A histidine flanked by aromatic and basic side chains marks this mostly helical site on cytochrome c oxidase assembly factor 6 homolog. The binder is an antibody Fv. Every structure and binding verdict here comes from computation, with no experiment behind it.

Target sequence: MSFPKKEQRTKCYSARDEYWNCLDQNQDKNEKEADQVCSKFRNLFEQQCPAQWVSHFSRKYKYLKFKEKMDAGFDPVLDDPSKNKKST

Starting design: VH: QVQLVQSGAEVKKPGSSVKVSCKASGYDFDDYFAHWVRQAPGQGLEWMGEILIDPDETDYNQRFKGRVTITADESTSTAYMELSSLRSEDTAVYYCARHDMDLGYDDLIWGQGTLVTVSS VL: DIVMTQTPLSLSVTPGQPASISCRSSQSLLASNGKIYLHWYLQKPGQSPQLLIYEASNRYSGVPDRFSGSGSGTDFTLKISRVEAEDVGVYYCMQSFLFPYTFGQGTKLEIK

Structure prediction before any mutation:
């Protein structure tokens, strides 16, 4: 609690970036599978950042990836996920 | 004491740009998000975007993409919002806000607002 | 975008009487961590918005206990048990659950 706030935030941002980097390299997987592969990075990110910041950055990442997907020409009609009908 | 002091009111012509400043004091400027929110007459509040001051990461409401630029100057503890290609519907009070999450919840602390009037 | 819908948009109340404001979100604001990313702001005449209730039901520091918030998921309520003259202004619900952050249309509270 008495340690410099800036030092803790730098560690938090570095851990976030490593976790996001892992997620970026596993974008071909579904969210659950990518999270399993990246679990070590997620644990460190959650360790180094206050919980509210973890929540904020996680929502930010999802929004950034959603926007990138739409910009890359993903078409919900043509890219029908019906091949994944085996699960709910 | 956390304070956000914004630049004064502006009157602009359609097609021009406006740059509103927000000078922060009473906290470590580099460690927090800052947000910009506007309020048009007869309408509610509209989130424009955010910046994490260090390392200078921005994210914008898609509604304003291409017209809004949020920047910061760490040496003067000042955030800026520039809105280009102004139209009459951009007439609004523009607020900056400091996003405090240190107490475990989202707390926005707002500046006093800057009236921007866009008229012919 | 998460749409936030407030009702009523205008409310005229006799001093000392209760007031109730509803806010509905187009999707749940309850996160897996158990937190509800719904907040209430009050904008008094000529002032900037000020935080009143955070996470649906928690009063911000210095807020009188006549203000209370409740709700979960998509339906939220702000109540004032006994309205006072200083409570006039516009009340906004706001979600910080997803980007972009969005606000309700506002509810203007006036004294009869």
């Amino acid at each position: 609690m008495s340690f410099p706030k800036k030092e803790q935030r730098t560690k938090c941002y570095s851990a976030r970036d490593e976790y996001w980097n892992c997620l970026d390299q596993n974008q071909d997987k579904n969210e659950k599978e990518a999270d399993q592969v990246c679990s070590k990075f997620r644990n460190l990110f959650e360790q180094q950042c206050p919980a509210q910041w973890v929540s904020h950055f996680s929502r930010k990442y999802k929004y950034l990836k959603f926007k990138e997907k739409m910009d890359a020409g993903f078409d919900p009609v043509l890219d029908d996920p019906s091949k994944n009908k085996k699960s709910t | 004491q956390v304070q956000l002091v914004q630049s004064g009111a502006e009157v602009k012509k359609p097609g021009s740009s406006v740059k509103v400043s927000c000078k922060a004091s009473g906290y470590d400027f580099d460690d927090y998000f800052a947000h910009w929110v506007r309020q048009a007459p007869g309408q509610g509040l509209e989130w424009m975007g955010e910046i994490l001051i260090d390392p200078d990461e921005t994210d914008y409401n898609q509604r304003f993409k291409g017209r809004v630029t949020i920047t910061a100057d760490e040496s003067t503890s000042t955030a800026y919002m520039e809105l280009s290609s102004l139209r009459s519907e951009d007439t609004a009070v523009y607020y900056c806000a400091r996003h405090d999450m240190d107490l475990g919840y989202d707390d926005l602390i707002w500046g006093q607002g800057t009236l921007v009037t866009v008229s012919s | 975008d998460i749409v936030m819908t407030q009702t009523p948009l205008s409310l005229s109340v006799t001093p000392g009487q209760p007031a109730s404001i509803s806010c509905r979100s187009s999707q749940s604001l309850l996160a897996s961590n158990g937190k509800i990313y719904l907040h209430w702001y009050l904008q008094k005449p000529g002032q900037s918005p000020q935080l009143l209730i955070y996470e649906a039901s928690n009063r911000y520091s210095g807020v009188p206990d006549r203000f209370s918030g409740s709700g979960s998921g998509t339906d939220f309520t702000l109540k004032i048990s006994r309205v006072e003259a200083e409570d006039v202004g516009v009340y906004y619900c706001m979600q910080s659950f997803l980007f972009p952050y969005t606000f309700g249309q506002g509810t203007k509270l006036e004294i009869k």

H: and L: mark the binder's heavy and light chains, and unprefixed residues belong to the target. Numbering is sequential along each chain.

That histidine is H56. In the starting model, which serves as the first lead, it hydrogen-bonds to H:E50 and L:Y101, while H:F33, H:M101 and L:F99 lie against it.

In the model, do H:D31A and L:F97L tighten or loosen the complex? They tighten it. In CDR-H1, alanine rests against R9 as aspartate did, and nearby H:D28 gains a salt bridge to that arginine. In CDR-L3, leucine only grazes R59, like the phenylalanine before it. The new charge pair may explain the gain, though neither substitution is tested alone. Both enter the current lead.

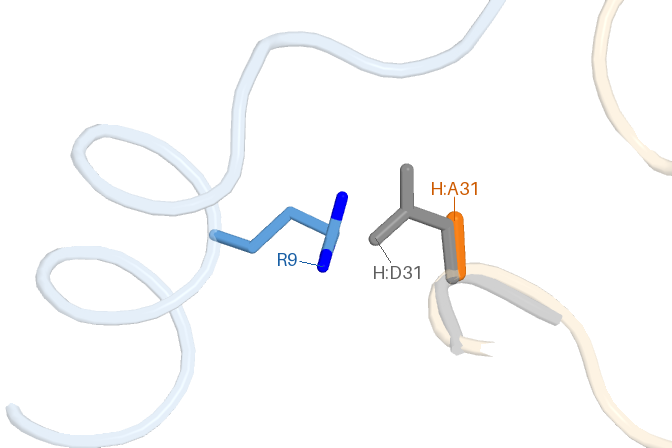
H:D31A beside target R9, with the old binder laid onto the new pose, the old side chain gray, the new one orange and the target residue blue. In every panel, a dashed line is a polar contact in that particular model; the text counts only contacts that most of the models share.

Is the predicted effect of H:H99E with L:A31D on affinity enhancing, neutral or detrimental? Detrimental. The CDR-H3 glutamate hydrogen-bonds to H56, which the histidine only brushed, while light-chain position 31 makes no lasting contact either way. However, H:F33 and H:L52 lose their packing against W53, which may cost more than the hydrogen bond repays. The current lead stays.

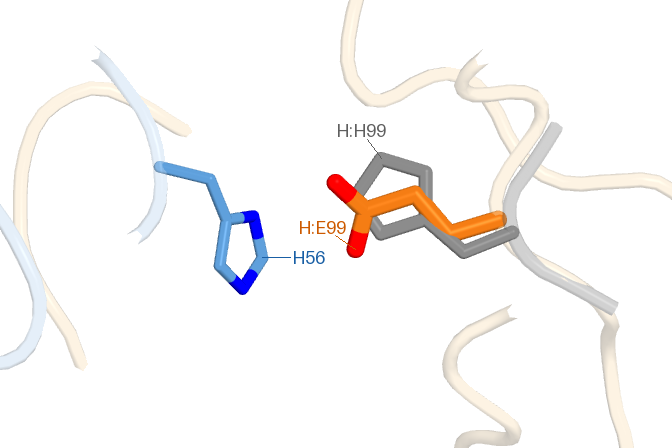
H:H99E beside target H56.

Could you say whether the binder is expected to attach better after L:S96D? No, it is expected to attach far less well. This CDR-L3 serine hydrogen-bonds to R59 through its backbone, so an acidic side chain need not help. The candidate has no reliable pose, leaving it a guess that the carboxylate crowds or distorts the loop.

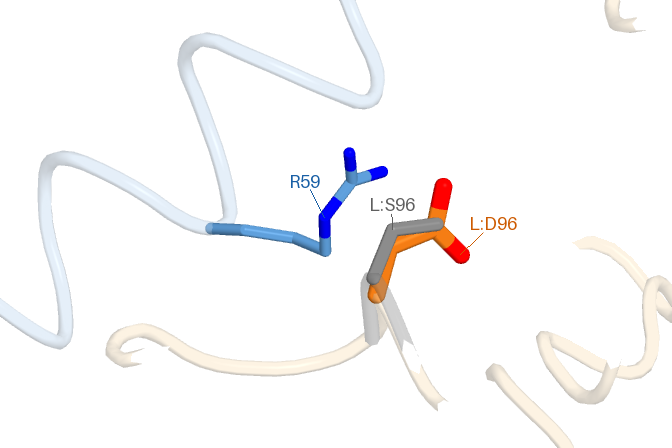
L:S96D beside target R59.

Can the candidate with H:Y105T and H:D106A out-bind the current lead in the model? No, it falls far short. In the current lead's CDR-H3, H:Y105 skims Q52 and H:D106 forms a salt bridge with R59. The candidate cannot be placed with confidence. Losing the charge, the ring or the loop's shape could each be responsible.

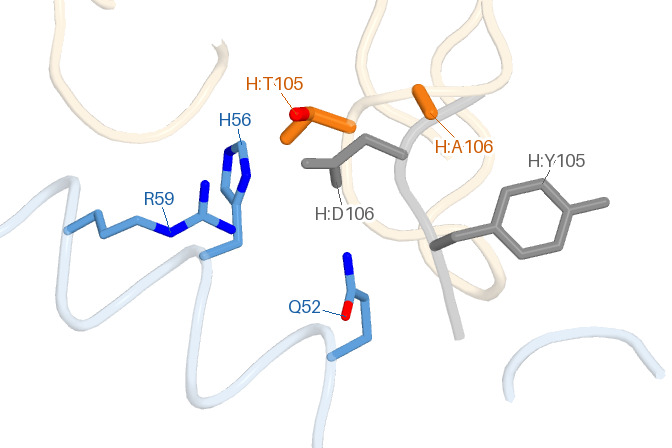
H:Y105T and H:D106A laid onto the earlier design's pose, with target Q52, H56 and R59.

Does H:E57R tighten or loosen the modelled complex? It loosens it greatly. The CDR-H2 glutamate pairs with R16, despite lying close to the like-charged D17. Arginine might seem to suit D17, but no trustworthy pose emerges. It probably replaces attraction to R16 with repulsion on an already basic surface.

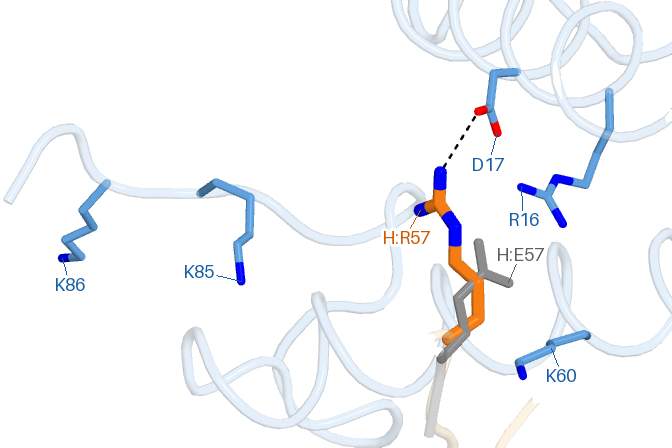
H:E57R with target R16, D17, K60, K85 and K86.

How would you classify the effect of H:Y105Q with H:D106P on computed affinity? Strongly detrimental. The tyrosine near Q52 and the aspartate paired with R59 are again replaced, and again the pose is uncertain. Proline also restricts the backbone and may bend CDR-H3. Because these positions change together both times, their roles cannot be separated.

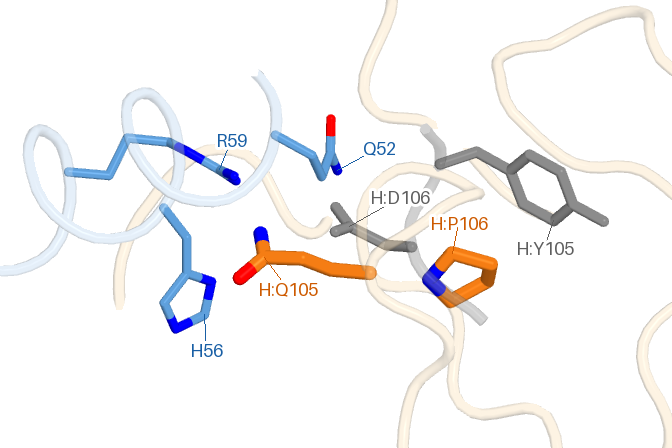
H:D106P and H:Y105Q laid onto the earlier design's pose, with target Q52, H56 and R59.

After H:E50N and H:M101L, is the binder predicted to attach better? No, far less well. H:E50 in CDR-H2 hydrogen-bonds to H56 and pairs with K60, while H:M101 in CDR-H3 lies across Q52, W53 and H56. Asparagine lacks the charge, and branched leucine may fit less readily than flexible methionine. Without a dependable pose, either explanation remains open.

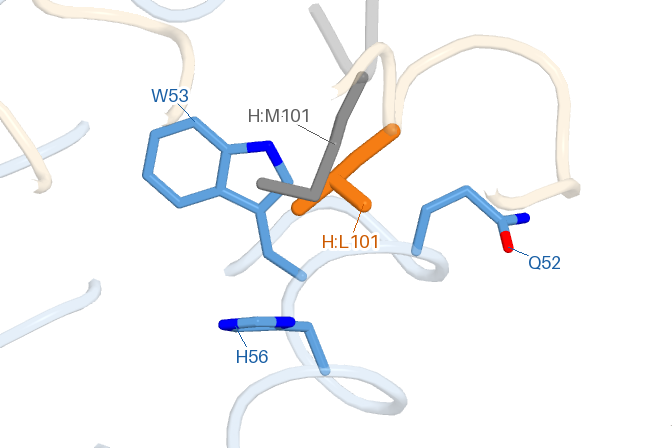
H:M101L with target Q52, W53 and H56.

Can H:F33T with H:D59E beat the current lead's predicted binding? No, it falls short. The CDR-H1 phenylalanine nestles against W53, H56 and F57, whereas threonine holds no steady contact. In CDR-H2, the longer acid keeps Y63 and K67 but loses K60. H:E57 picks up a salt bridge to K60 and the L:L97 backbone bonds to R59, apparently too little compensation for these losses.

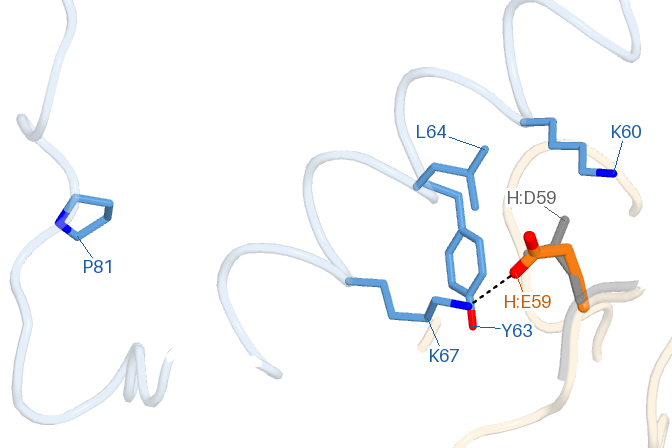
H:D59E with target K60, Y63, L64, K67 and P81.

Do H:D56E and L:Y37W tighten or loosen the computed complex? Neither; it is about unchanged. Neither acid at this CDR-H2 position engages the target steadily. In CDR-L1, tyrosine's hydrogen bond to S55 and packing against R59 give way to tryptophan resting on S55. L:Y101 gains packing and a hydrogen bond with R59, while H:L52 loses F57. These changes seem to cancel, and neither substitution is kept.

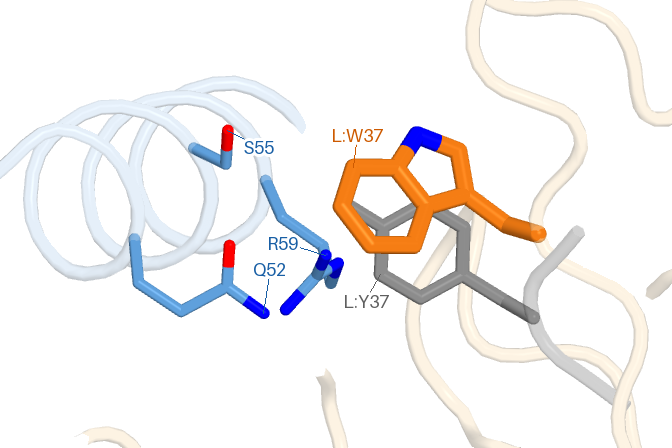
L:Y37W with target Q52, S55 and R59.

Is H:T58A with L:N33D enhancing, neutral or detrimental for predicted affinity? Enhancing. Alanine gives up threonine's faint touch on K60 from CDR-H2, and the CDR-L1 aspartate grazes S55 just as asparagine did. H:D59 loses its packing against Y63, and H:D106 its salt bridge to R59. The contacts do not explain the gain, although extra negative charge may suit this basic site. Both substitutions join the current lead.

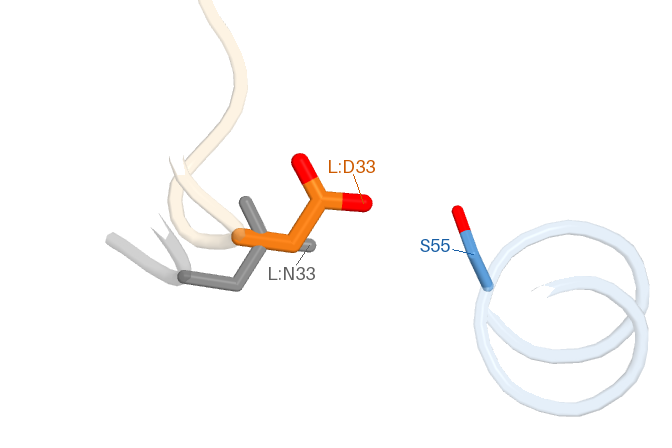
L:N33D beside target S55.

Would you expect the modelled binder to attach better after H:D54T and L:Y101E? No, it is predicted to attach far less well. In the current lead, H:D54 in CDR-H2 forms a salt bridge with K6, and L:Y101 in CDR-L3 now only brushes H56. The candidate finds no convincing pose. Threonine cannot keep the charge pair, and losing the tyrosine may remove support for neighbouring loops.

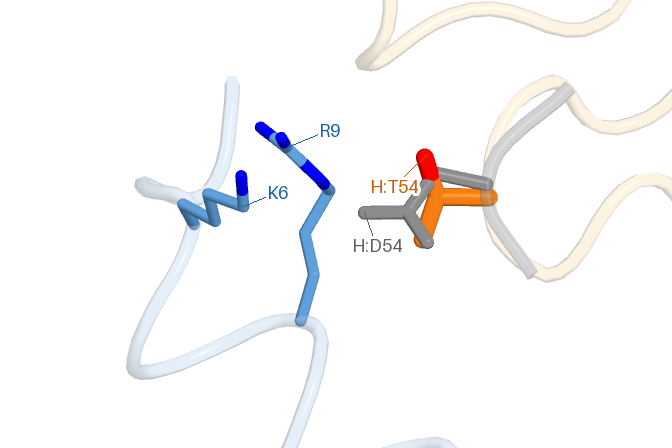
H:D54T with target K6 and R9.

In the model, can H:E57D with L:Y101V out-bind the current lead? No, it falls far short. Aspartate keeps the charge but loses the salt bridge to R16 and merely skims K60, suggesting that glutamate's reach matters. Valine loses the slight contact with H56, while H:D106 regains its pairing with R59. Both candidates that replace L:Y101 fare badly, so that loss may contribute too.

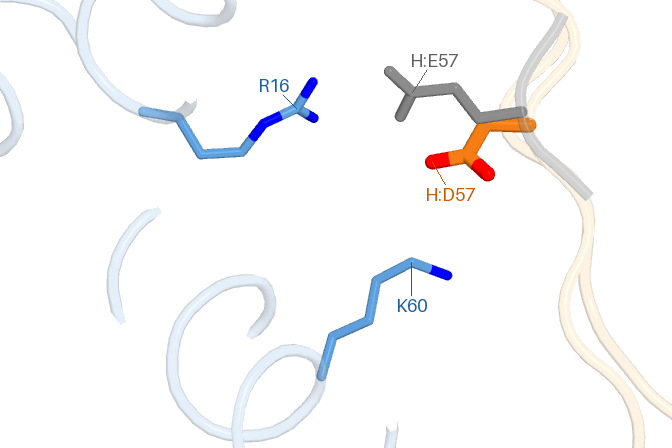
H:E57D with target R16 and K60.

Does H:P55I tighten or loosen the predicted complex? It tightens it. Isoleucine sits against Y13 as proline did, but its CDR-H2 neighbour H:D54 now also leans on that ring and hydrogen-bonds to the tyrosine. H:E57 is no longer close to the like charge of D17. Releasing proline's backbone constraint plausibly lets the loop settle while preserving a hydrophobic contact. The substitution is carried forward.

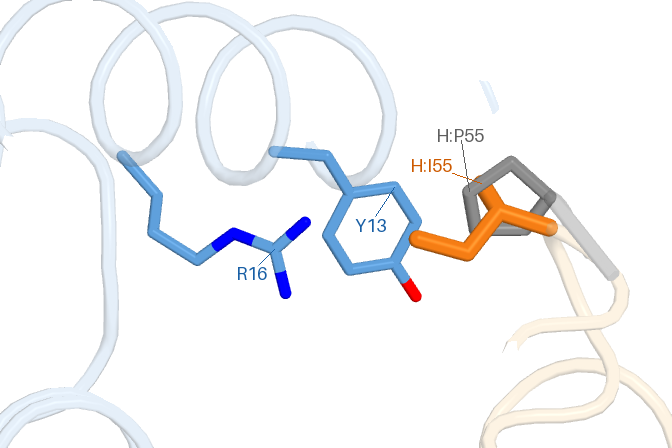
H:P55I with target Y13 and R16.

How should H:E57R with L:F99W be classified for modelled affinity? Strongly detrimental. Arginine loses the salt bridge to R16 and only brushes W20 and L64. The CDR-L3 tryptophan covers H56, R59, K60 and Y63, as phenylalanine did. L:D33 gains a hydrogen bond to S55, but H:E50 loses its bond to H56 and H:L52 leaves W53. H:E57R is the likelier cause, since it was so damaging alone.

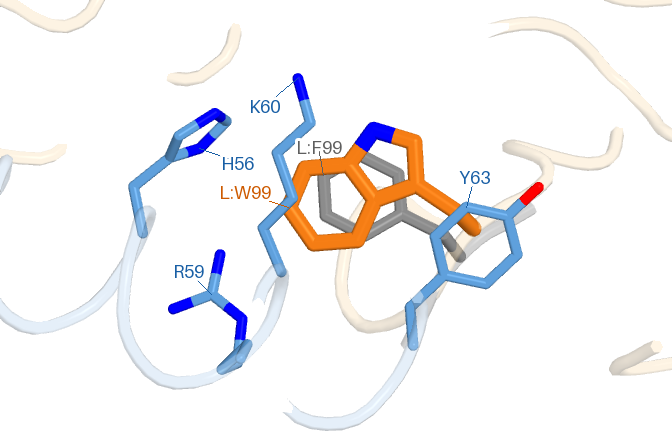
L:F99W with target H56, R59, K60 and Y63.

Could you say whether L:L97K and L:F99Y make the binder attach better in the model? No, it attaches less well there. In CDR-L3, leucine's backbone hydrogen bond to R59 fades to a glancing contact, perhaps because lysine repels the arginine. Tyrosine keeps K60 and Y63 but trades packing against H56 and R59 for a hydrogen bond to H56, possibly displacing the one H:E50 loses. A new bond from L:D33 to S55 does not rescue the candidate.

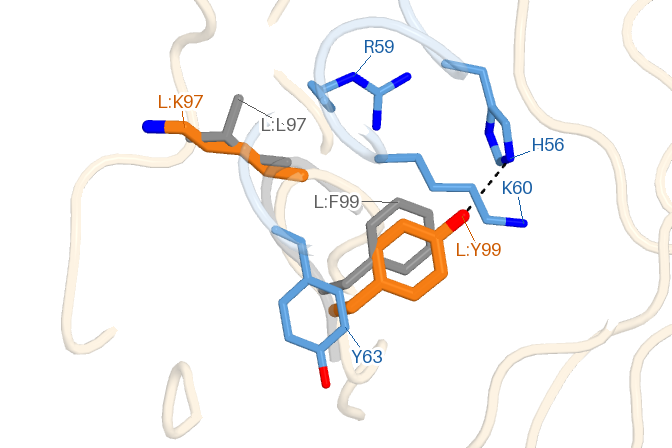
L:F99Y and L:L97K with target H56, R59, K60 and Y63.

Is the candidate with H:M101S and H:G104Q predicted to out-bind the current lead? No, it falls short. Serine retains none of methionine's packing across Q52, W53 and H56, and glutamine, also in CDR-H3, only grazes Q52 as glycine did. H:A31 gains contact with F3. The lost packing is the likeliest cost, though replacing glycine could also strain the loop.

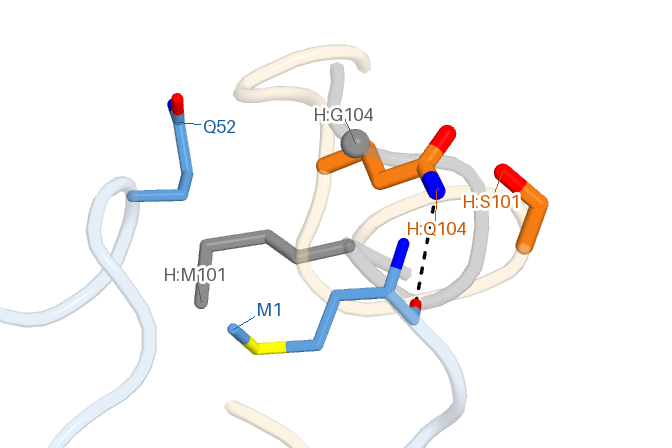
H:M101S and H:G104Q with target M1 and Q52, the old binder laid onto the new pose.

The best design combines H:D31A, H:P55I, H:T58A, L:N33D and L:F97L. Its predicted binding is far better than that of the start, and its interface is modelled with moderate confidence.

Final design: VH: QVQLVQSGAEVKKPGSSVKVSCKASGYDFDAYFAHWVRQAPGQGLEWMGEILIDIDEADYNQRFKGRVTITADESTSTAYMELSSLRSEDTAVYYCARHDMDLGYDDLIWGQGTLVTVSS VL: DIVMTQTPLSLSVTPGQPASISCRSSQSLLASDGKIYLHWYLQKPGQSPQLLIYEASNRYSGVPDRFSGSGSGTDFTLKISRVEAEDVGVYYCMQSLLFPYTFGQGTKLEIK

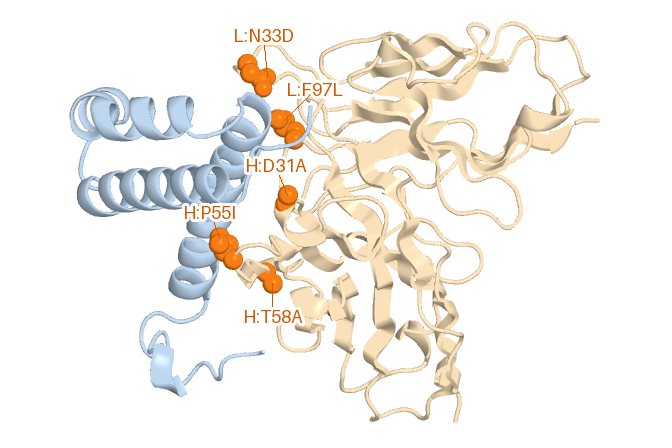
The whole final complex, with the target pale blue, the binder pale orange and side chains that differ from the start as orange spheres.

The predictions favor a hydrophobic centre with an acidic rim. The centre uses an aromatic ring at H:F33 against W53, H56 and F57, nonpolar chains at H:L52 and H:M101 against W53, and phenylalanine at L:F99 across H56, R59, K60 and Y63. Beside Y13, isoleucine is preferred to proline at H:I55, the only gain traced to a single substitution.

Around the rim, the favored design pairs H:D28 with R9, H:D54 with K6 and R9, H:E57 with R16, H:E50 with K60, and H:D59 with K60 and K67. R59 is met by the backbone of L:S96 and L:L97. The clearest things to avoid are arginine at H:E57 and aspartate at L:S96, the latter showing that acids need careful placement. Less directly, the paired substitutions argue against shortening H:E57, shrinking the central hydrophobic side chains, putting lysine beside R59, or replacing L:Y101 or the H:Y105 and H:D106 pair.